Fitting a helical minibinder to Pcc1

A proline, a residue that helices usually exclude, sits in a helical stretch of the binding site on Pcc1, a transcription factor from a Desulfurococcaceae archaeon. The site also offers alanines, leucines and valines, along with charged arginines and glutamates.

The target sequence is: MRLGITYRVRADSSVLNALHRALVPEILSLPSTCTGEVSTTQSDLVILVECSSLSKLRAVNNNLIGLVILLLRIVGELSNDRDST

The starting minibinder, 75 residues long, is: DIDELIRRIIEKLREKIPPNLLPALRRGEEAAEEVAERLAEELAEEFESEEDRRLARAAARAIVFLLAAAISQNQ

Here is the predicted structure of the unmutated complex.
């Protein structure tokens, strides 16, 4: 049995590309008991993380959610507010 | 505490980005990945905890890739 979380982030394609590439090292460095994927569509970034136990998933989730939220805020503020409304 | 971290990361990024990054990205002589790694290490040095350093690295990488995408779209 595998436990998983899926995140879906909607933004402009340039922001999605930047987030995708920025998140790759974090996904590749997941513990061996977890797997992760990051992919983009035209308007969404989809992040999937699966782990073999709840305790592993919870630890990964704390790190990854915090990172994603932080990145979205930083990119949003530095990209200026004209395009993101 | 996360709001303070975000403000500090943004402040340091604004200090480092214009002087050093645009010329390297425009010349195409360095891959965006190499530029991102260099900025990530420079930014991480401004933070103390390993958790903050990791977040700062990821932020620096995201910004470099955003800039690289913007340069490509304007051509």
């Amino acid at each position: 049995m595998r436990l998983g979380i899926t995140y879906r982030v909607r933004a402009d394609s340039s922001v999605l590309n930047a987030l995708h590439r920025a998140l790759v090292p974090e996904i590749l460095s997941l513990p061996s008991t977890c797997t992760g994927e990051v992919s983009t569509t035209q308007s969404d970034l989809v992040i999937l993380v699966e782990c073999s136990s709840l305790s592993k998933l919870r630890a990964v989730n704390n790190n990854l959610i915090g990172l994603v939220i932080l990145l979205l805020r930083i990119v949003g503020e530095l990209s200026n507010d004209r395009d993101s409304t | 505490d996360i709001d303070e971290l975000i403000r500090r990361i943004i402040e340091k990024l604004r200090e480092k980005i214009p002087p050093n990054l645009l010329p390297a990205l425009r010349r195409g002589e360095e891959a965006a990945e190499e530029v991102a790694e260099r900025l990530a290490e420079e930014l991480a040095e401004e933070f103390e905890s390993e958790e903050d350093r990791r977040l700062a690295r990821a932020a620096a990488r995201a910004i470099v890739f955003l800039l690289a995408a913007a340069i490509s779209q304007n051509q």

Binder helix 1 lies along target L70 to L78, while helix 4 spans that stretch and target S14 to E26. Every structure here is computed, and each mutation's effect is inferred from the predicted interface rather than measured. All mutations are in the binder, and each variant is built on and compared with the running best, initially the starting design.

Problem: What does I10→W + E33→W + F65→E do?

Solution: Predicted binding is weaker, with no reliable placement of the binder. Originally, I10 rests on target I74, E77 and L78, E33 pairs with target R21, and F65 covers target A18, R21 and A22. Losing both a charge pair and an aromatic cover may be the cost.

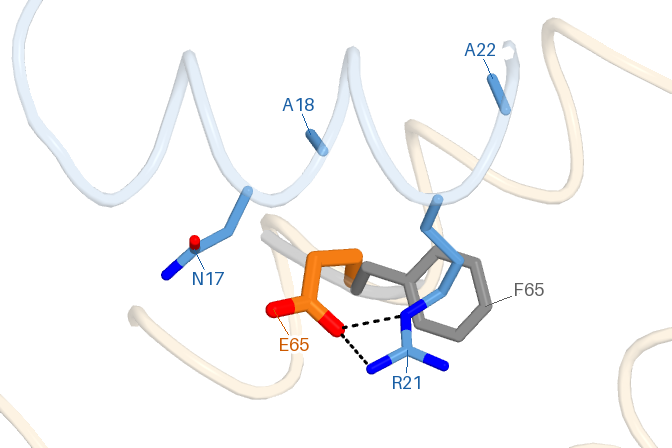
F65→E, with the old side chain gray, the new one orange, and target A18, R21 and A22 blue. In every panel, a dashed line is a polar contact in that particular model; the text counts only contacts that most of the models share.

Problem: How does R14→W + A58→I + R61→Y fare?

Solution: It comes out far behind in the prediction. Beforehand, R14 touches target L78, A58 meets target L67 and L71, and R61 hydrogen-bonds to the backbone of target R21. The new arrangement is too uncertain to reveal a cause.

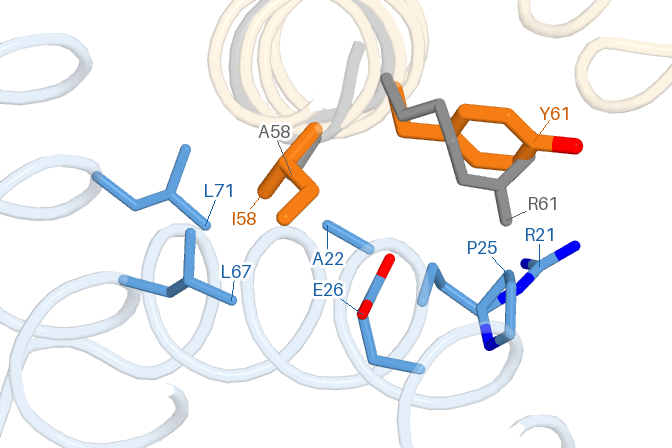
A58→I + R61→Y near target R21, P25, L67 and L71.

Problem: What about R54→H + A58→K + Q73→R, all in helix 4?

Solution: The set is predicted to be very harmful, leaving no trustworthy complex. It removes the arginine paired with target E26 and puts a lysine where target L67 and L71 would probably accommodate charge poorly.

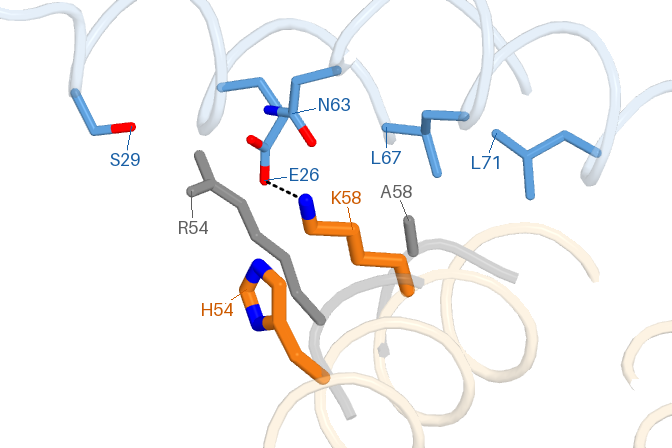
R54→H + A58→K near target E26, L67 and L71.

Problem: Where does L5→A + I10→W + R61→Y land?

Solution: Far behind in the prediction. L5 only grazes target L70, whereas I10 and R61 make firmer contacts that bulky rings might disturb, though the new contacts are unclear.

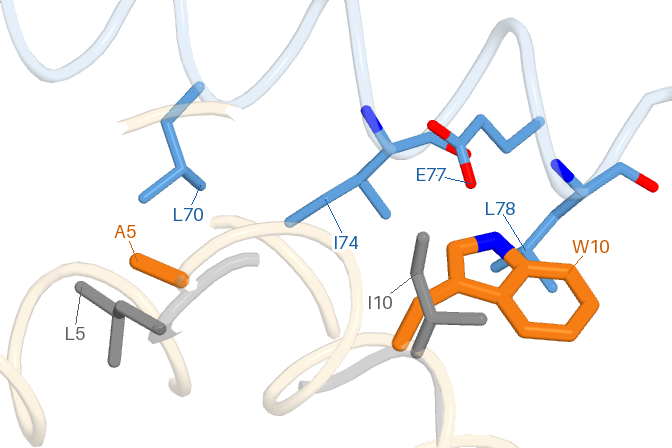
L5→A + I10→W laid onto the earlier pose, near target L70, I74, E77 and L78.

Problem: What follows from R54→E + R61→I + F65→L?

Solution: Predicted binding is much weaker, and the binder's position is uncertain. A glutamate replacing R54 could repel its former partner, target E26, but the two accompanying mutations blur the cause.

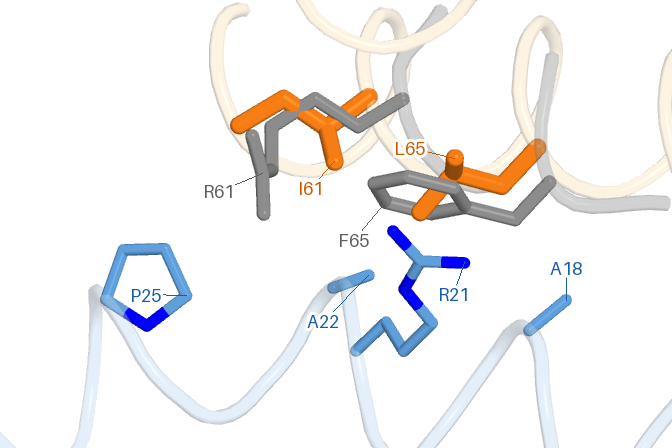
R61→I + F65→L near target A18, R21, A22 and P25.

Problem: What does F65→Y do alone?

Solution: It is predicted to be harmless, but is not kept. Tyrosine covers target A18, R21 and A22 as phenylalanine does, suggesting room for its hydroxyl, although binder R61 loses its hydrogen bond.

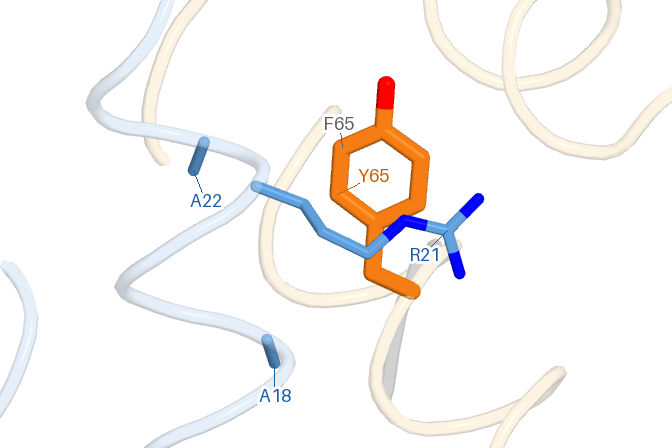
F65→Y beside target A18, R21 and A22.

Problem: How about L13→A + R54→N + F65→L?

Solution: This variant is predicted to bind much more weakly, with no dependable pose. All three side chains shrink, plausibly giving up contact with target L78, the salt bridge to target E26 and some cover over target A18.

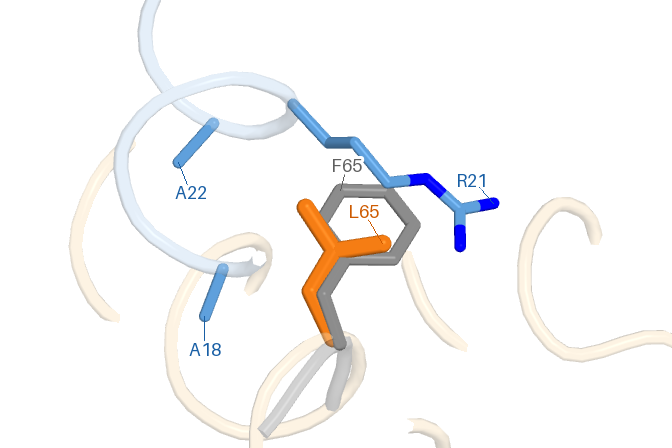
F65→L laid onto the earlier pose, near target A18, R21 and A22.

Problem: What happens with A58→F + I63→L + F65→W?

Solution: Predicted binding is about level, so the starting design stays. F58 adds target A22, L23 and L70, and new salt bridges form elsewhere, but L63 loses target V75 and W65 loses target A22. Gains and losses may cancel.

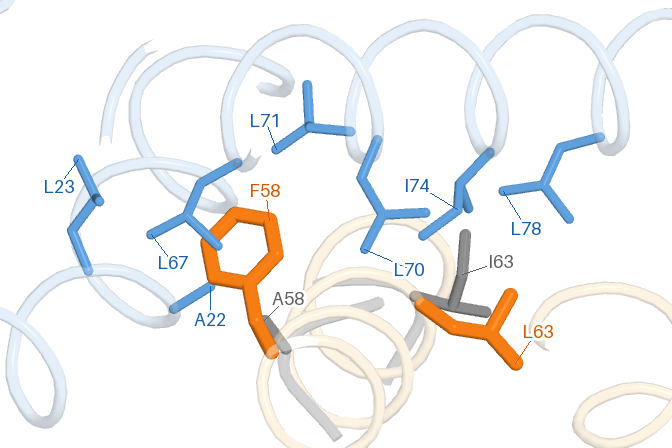
A58→F + I63→L among target A22, L23, L67, L71 and L78.

Problem: What does A62→F, in helix 4, do?

Solution: Predicted binding is much stronger, making this the running best. Alanine only brushes target A18, A22, L71 and V75, while phenylalanine presses against them and reaches target L19. Despite some contacts lost elsewhere, this mutation alone earns the gain, probably by filling a hydrophobic hollow between the target helices.

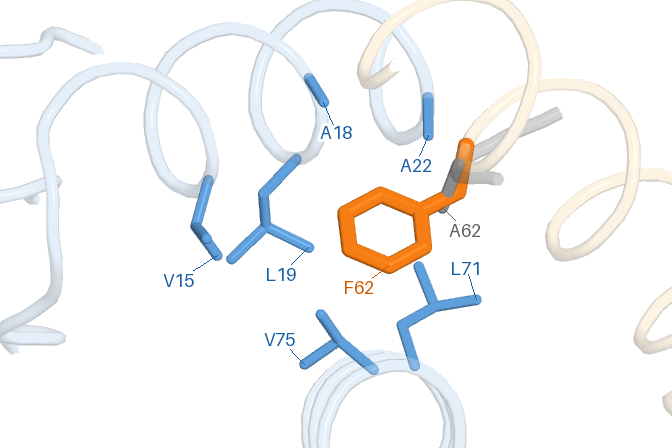
A62→F among target A18, L19, A22, L71 and V75.

Problem: With F62 carried forward, how does R54→K + A59→S + F65→M fare?

Solution: It is predicted to be harmful. K54 keeps the positive charge but loses the salt bridge to target E26, and both M65 and F62 let go of target A22. Either loss could matter, while S59 stays marginal to the interface.

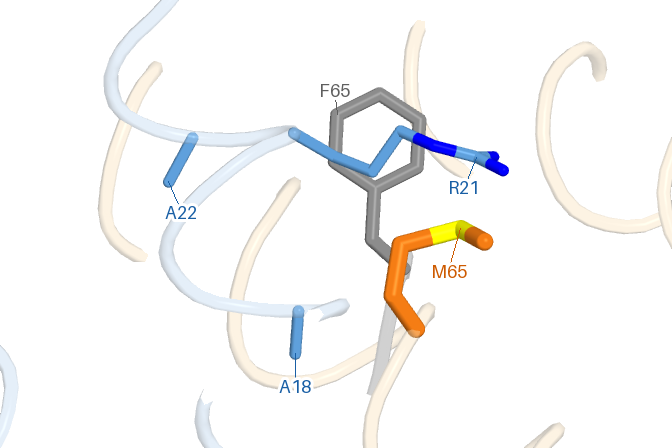
F65→M beside target A18, R21 and A22.

Problem: What comes of D3→F + F62→H + Q73→M?

Solution: Predicted binding is far weaker, with no clear docking arrangement. The aspartate paired with target R73 is gone, and polar histidine probably suits the greasy surroundings of F62 poorly.

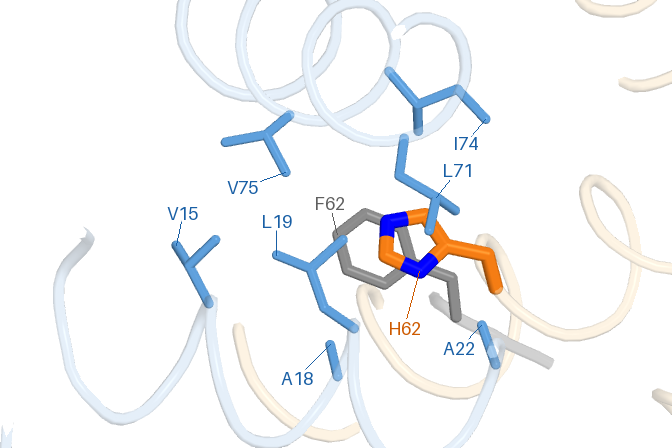
F62→H among target V15, L19, L71 and V75.

Problem: Does I6→M, in helix 1, change anything?

Solution: It comes out about even in the prediction and is not retained. Flexible methionine keeps isoleucine's contacts with target L70 and R73 and adds target E77, to no evident benefit.

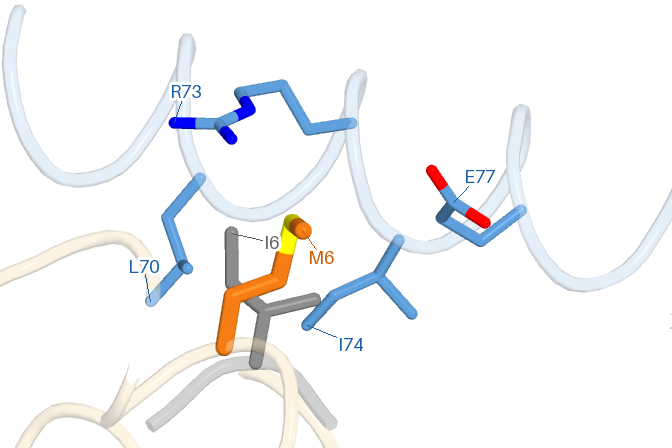
I6→M beside target L70, R73 and E77.

Problem: What about R54→Q + A58→F + L66→N?

Solution: It falls far behind in the prediction. F58 spreads onto target L19, A22, L23 and L71, but Q54 leaves target E26, and N66 largely gives up leucine's hold on target V15, A18 and V75. Lost charge pairing and hydrophobic contact seem to outweigh the ring's reach.

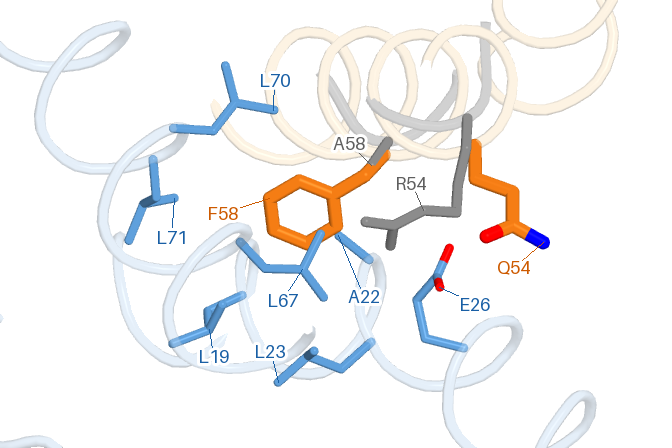
R54→Q + A58→F near target L19, L23, E26 and L67.

Problem: How does R61→F + F62→W + I63→L compare?

Solution: It is predicted to bind far more weakly and cannot be placed reliably. Tryptophan may be too large for the space F62 occupies, though the neighbors facing target P25 and L78 change too.

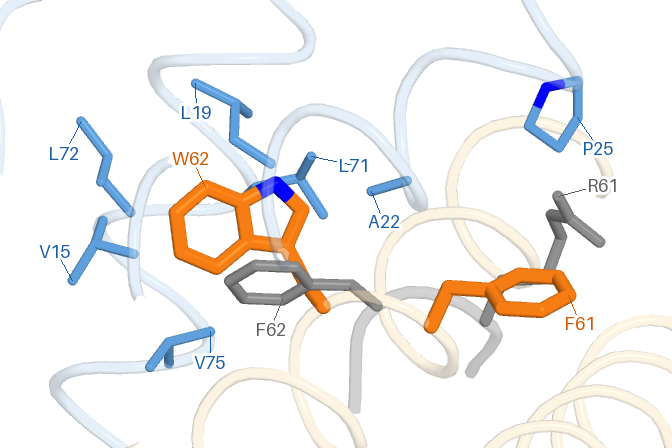
R61→F + F62→W near target L19, P25, L71 and V75.

Problem: What does P18→T + R61→I + F65→Y bring?

Solution: The combination is predicted to be helpful and becomes the running best. I61 trades arginine's hydrogen bond and its contact with target P25 for packing against target R21 and A22. Y65 covers target A18 and R21, loop residue T18 makes no lasting contact, and E33 loses its salt bridge. Nonpolar contact along the stem of target R21 may compensate, but no mutation can take sole credit.

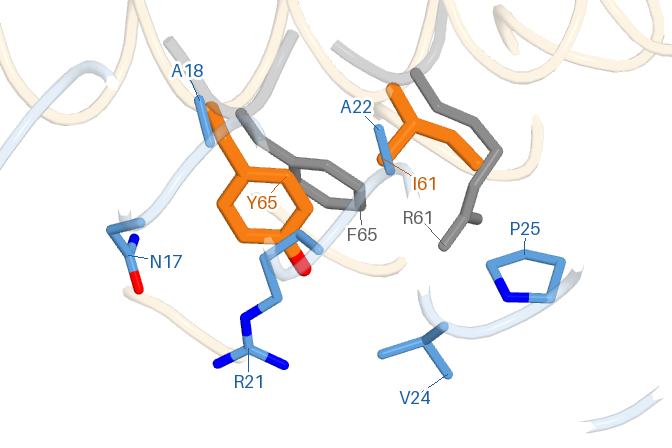
R61→I + F65→Y near target A18, R21, A22 and P25.

Problem: On that background, what does L5→Y + R54→Q + A58→S do?

Solution: Predicted binding is much weaker. Y5, like leucine, only skims target L70. S58 gains a hydrogen bond to the backbone of target A22, which apparently cannot offset Q54 losing the salt bridge to target E26.

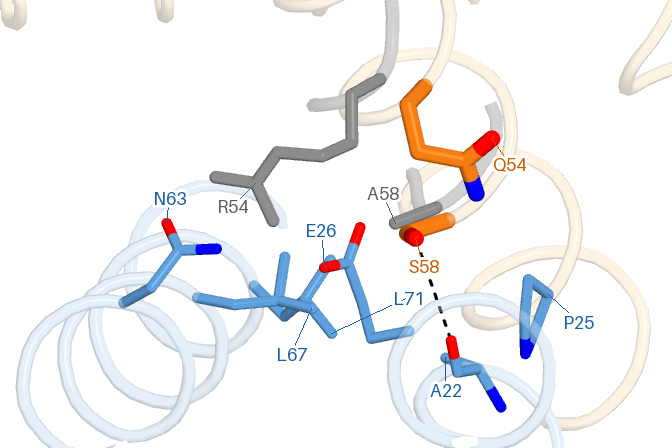
R54→Q + A58→S near target A22, E26 and L67.

Problem: Where does I6→D + R14→Y + Y65→Q land?

Solution: It is predicted to be very harmful. D6 gains a salt bridge to target R73, while Y14 forfeits one to target D81. Q65 still meets target A18 and R21, but a missing ring there and a charge beside target L70 may both be costly.

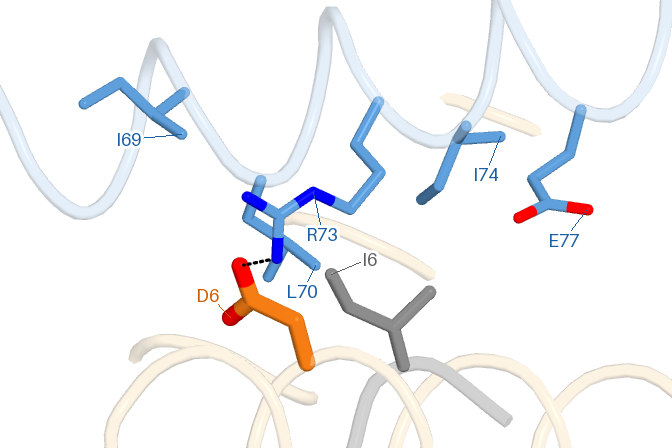
I6→D beside target L70, R73 and I74.

Problem: What results from D1→S + I10→A + S49→H?

Solution: This variant is predicted to bind more tightly and takes over as the running best. Position 10 swaps target I74 for L78 while keeping target E77, and binder I2, I6 and L13 gain target L70, I74 and L78, respectively. A smaller side chain may let helix 1 settle more snugly, although the two loop mutations, neither in steady contact, could contribute.

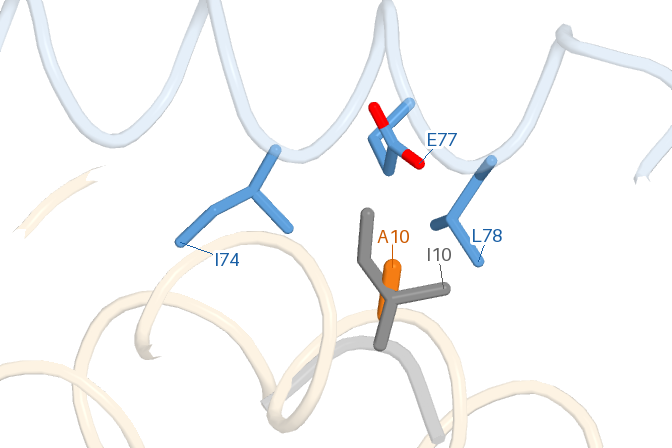
I10→A beside target I74, E77 and L78.

Problem: How does I2→V + L13→Y + Y65→M fare?

Solution: It comes out behind in the prediction. The shorter V2 scarcely reaches target L70, binder I6 loses that contact too, and R14 loses a hydrogen bond to the backbone of target N80. Y13 and M65 keep the same partners, so a loosened helix 1 or the missing ring at 65 may be responsible.

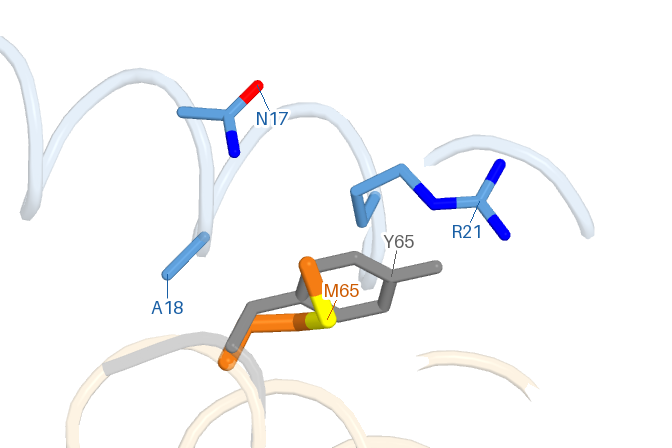
Y65→M beside target N17, A18 and R21.

The overall best carries D1→S + I10→A + P18→T + S49→H + R61→I + A62→F + F65→Y. Its interface is confidently modelled, and its predicted binding is far stronger than the starting design's.

Its sequence is: SIDELIRRIAEKLREKITPNLLPALRRGEEAAEEVAERLAEELAEEFEHEEDRRLARAAAIFIVYLLAAAISQNQ

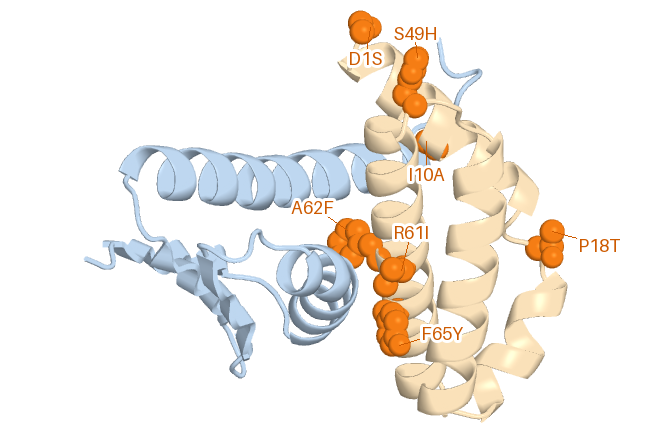
The final complex, with the target pale blue, the binder pale orange and side chains that differ from the start as orange spheres.

Most clearly, the predictions favor phenylalanine at binder position 62, nestled among target V15, A18, L19, L71, L72 and V75. Around it they favor a nonpolar face on helix 4, made of L55, A58, A59, I61, I63 and L66, with an aromatic ring at 65 over target A18 and R21. On helix 1, the favored design has hydrophobic residues at 2, 6, 9 and 13 and a small one at 10, following target L70 to L78. Binder R54 and D3 supply opposite charges for target E26 and R73, and binder R14 hydrogen-bonds to the target backbone.

The warnings are less certain, since they come from combined mutations. The predictions disfavor replacing R54, putting histidine or tryptophan at 62, removing the ring at 65, and placing polar or charged side chains at 6, 58 or 66.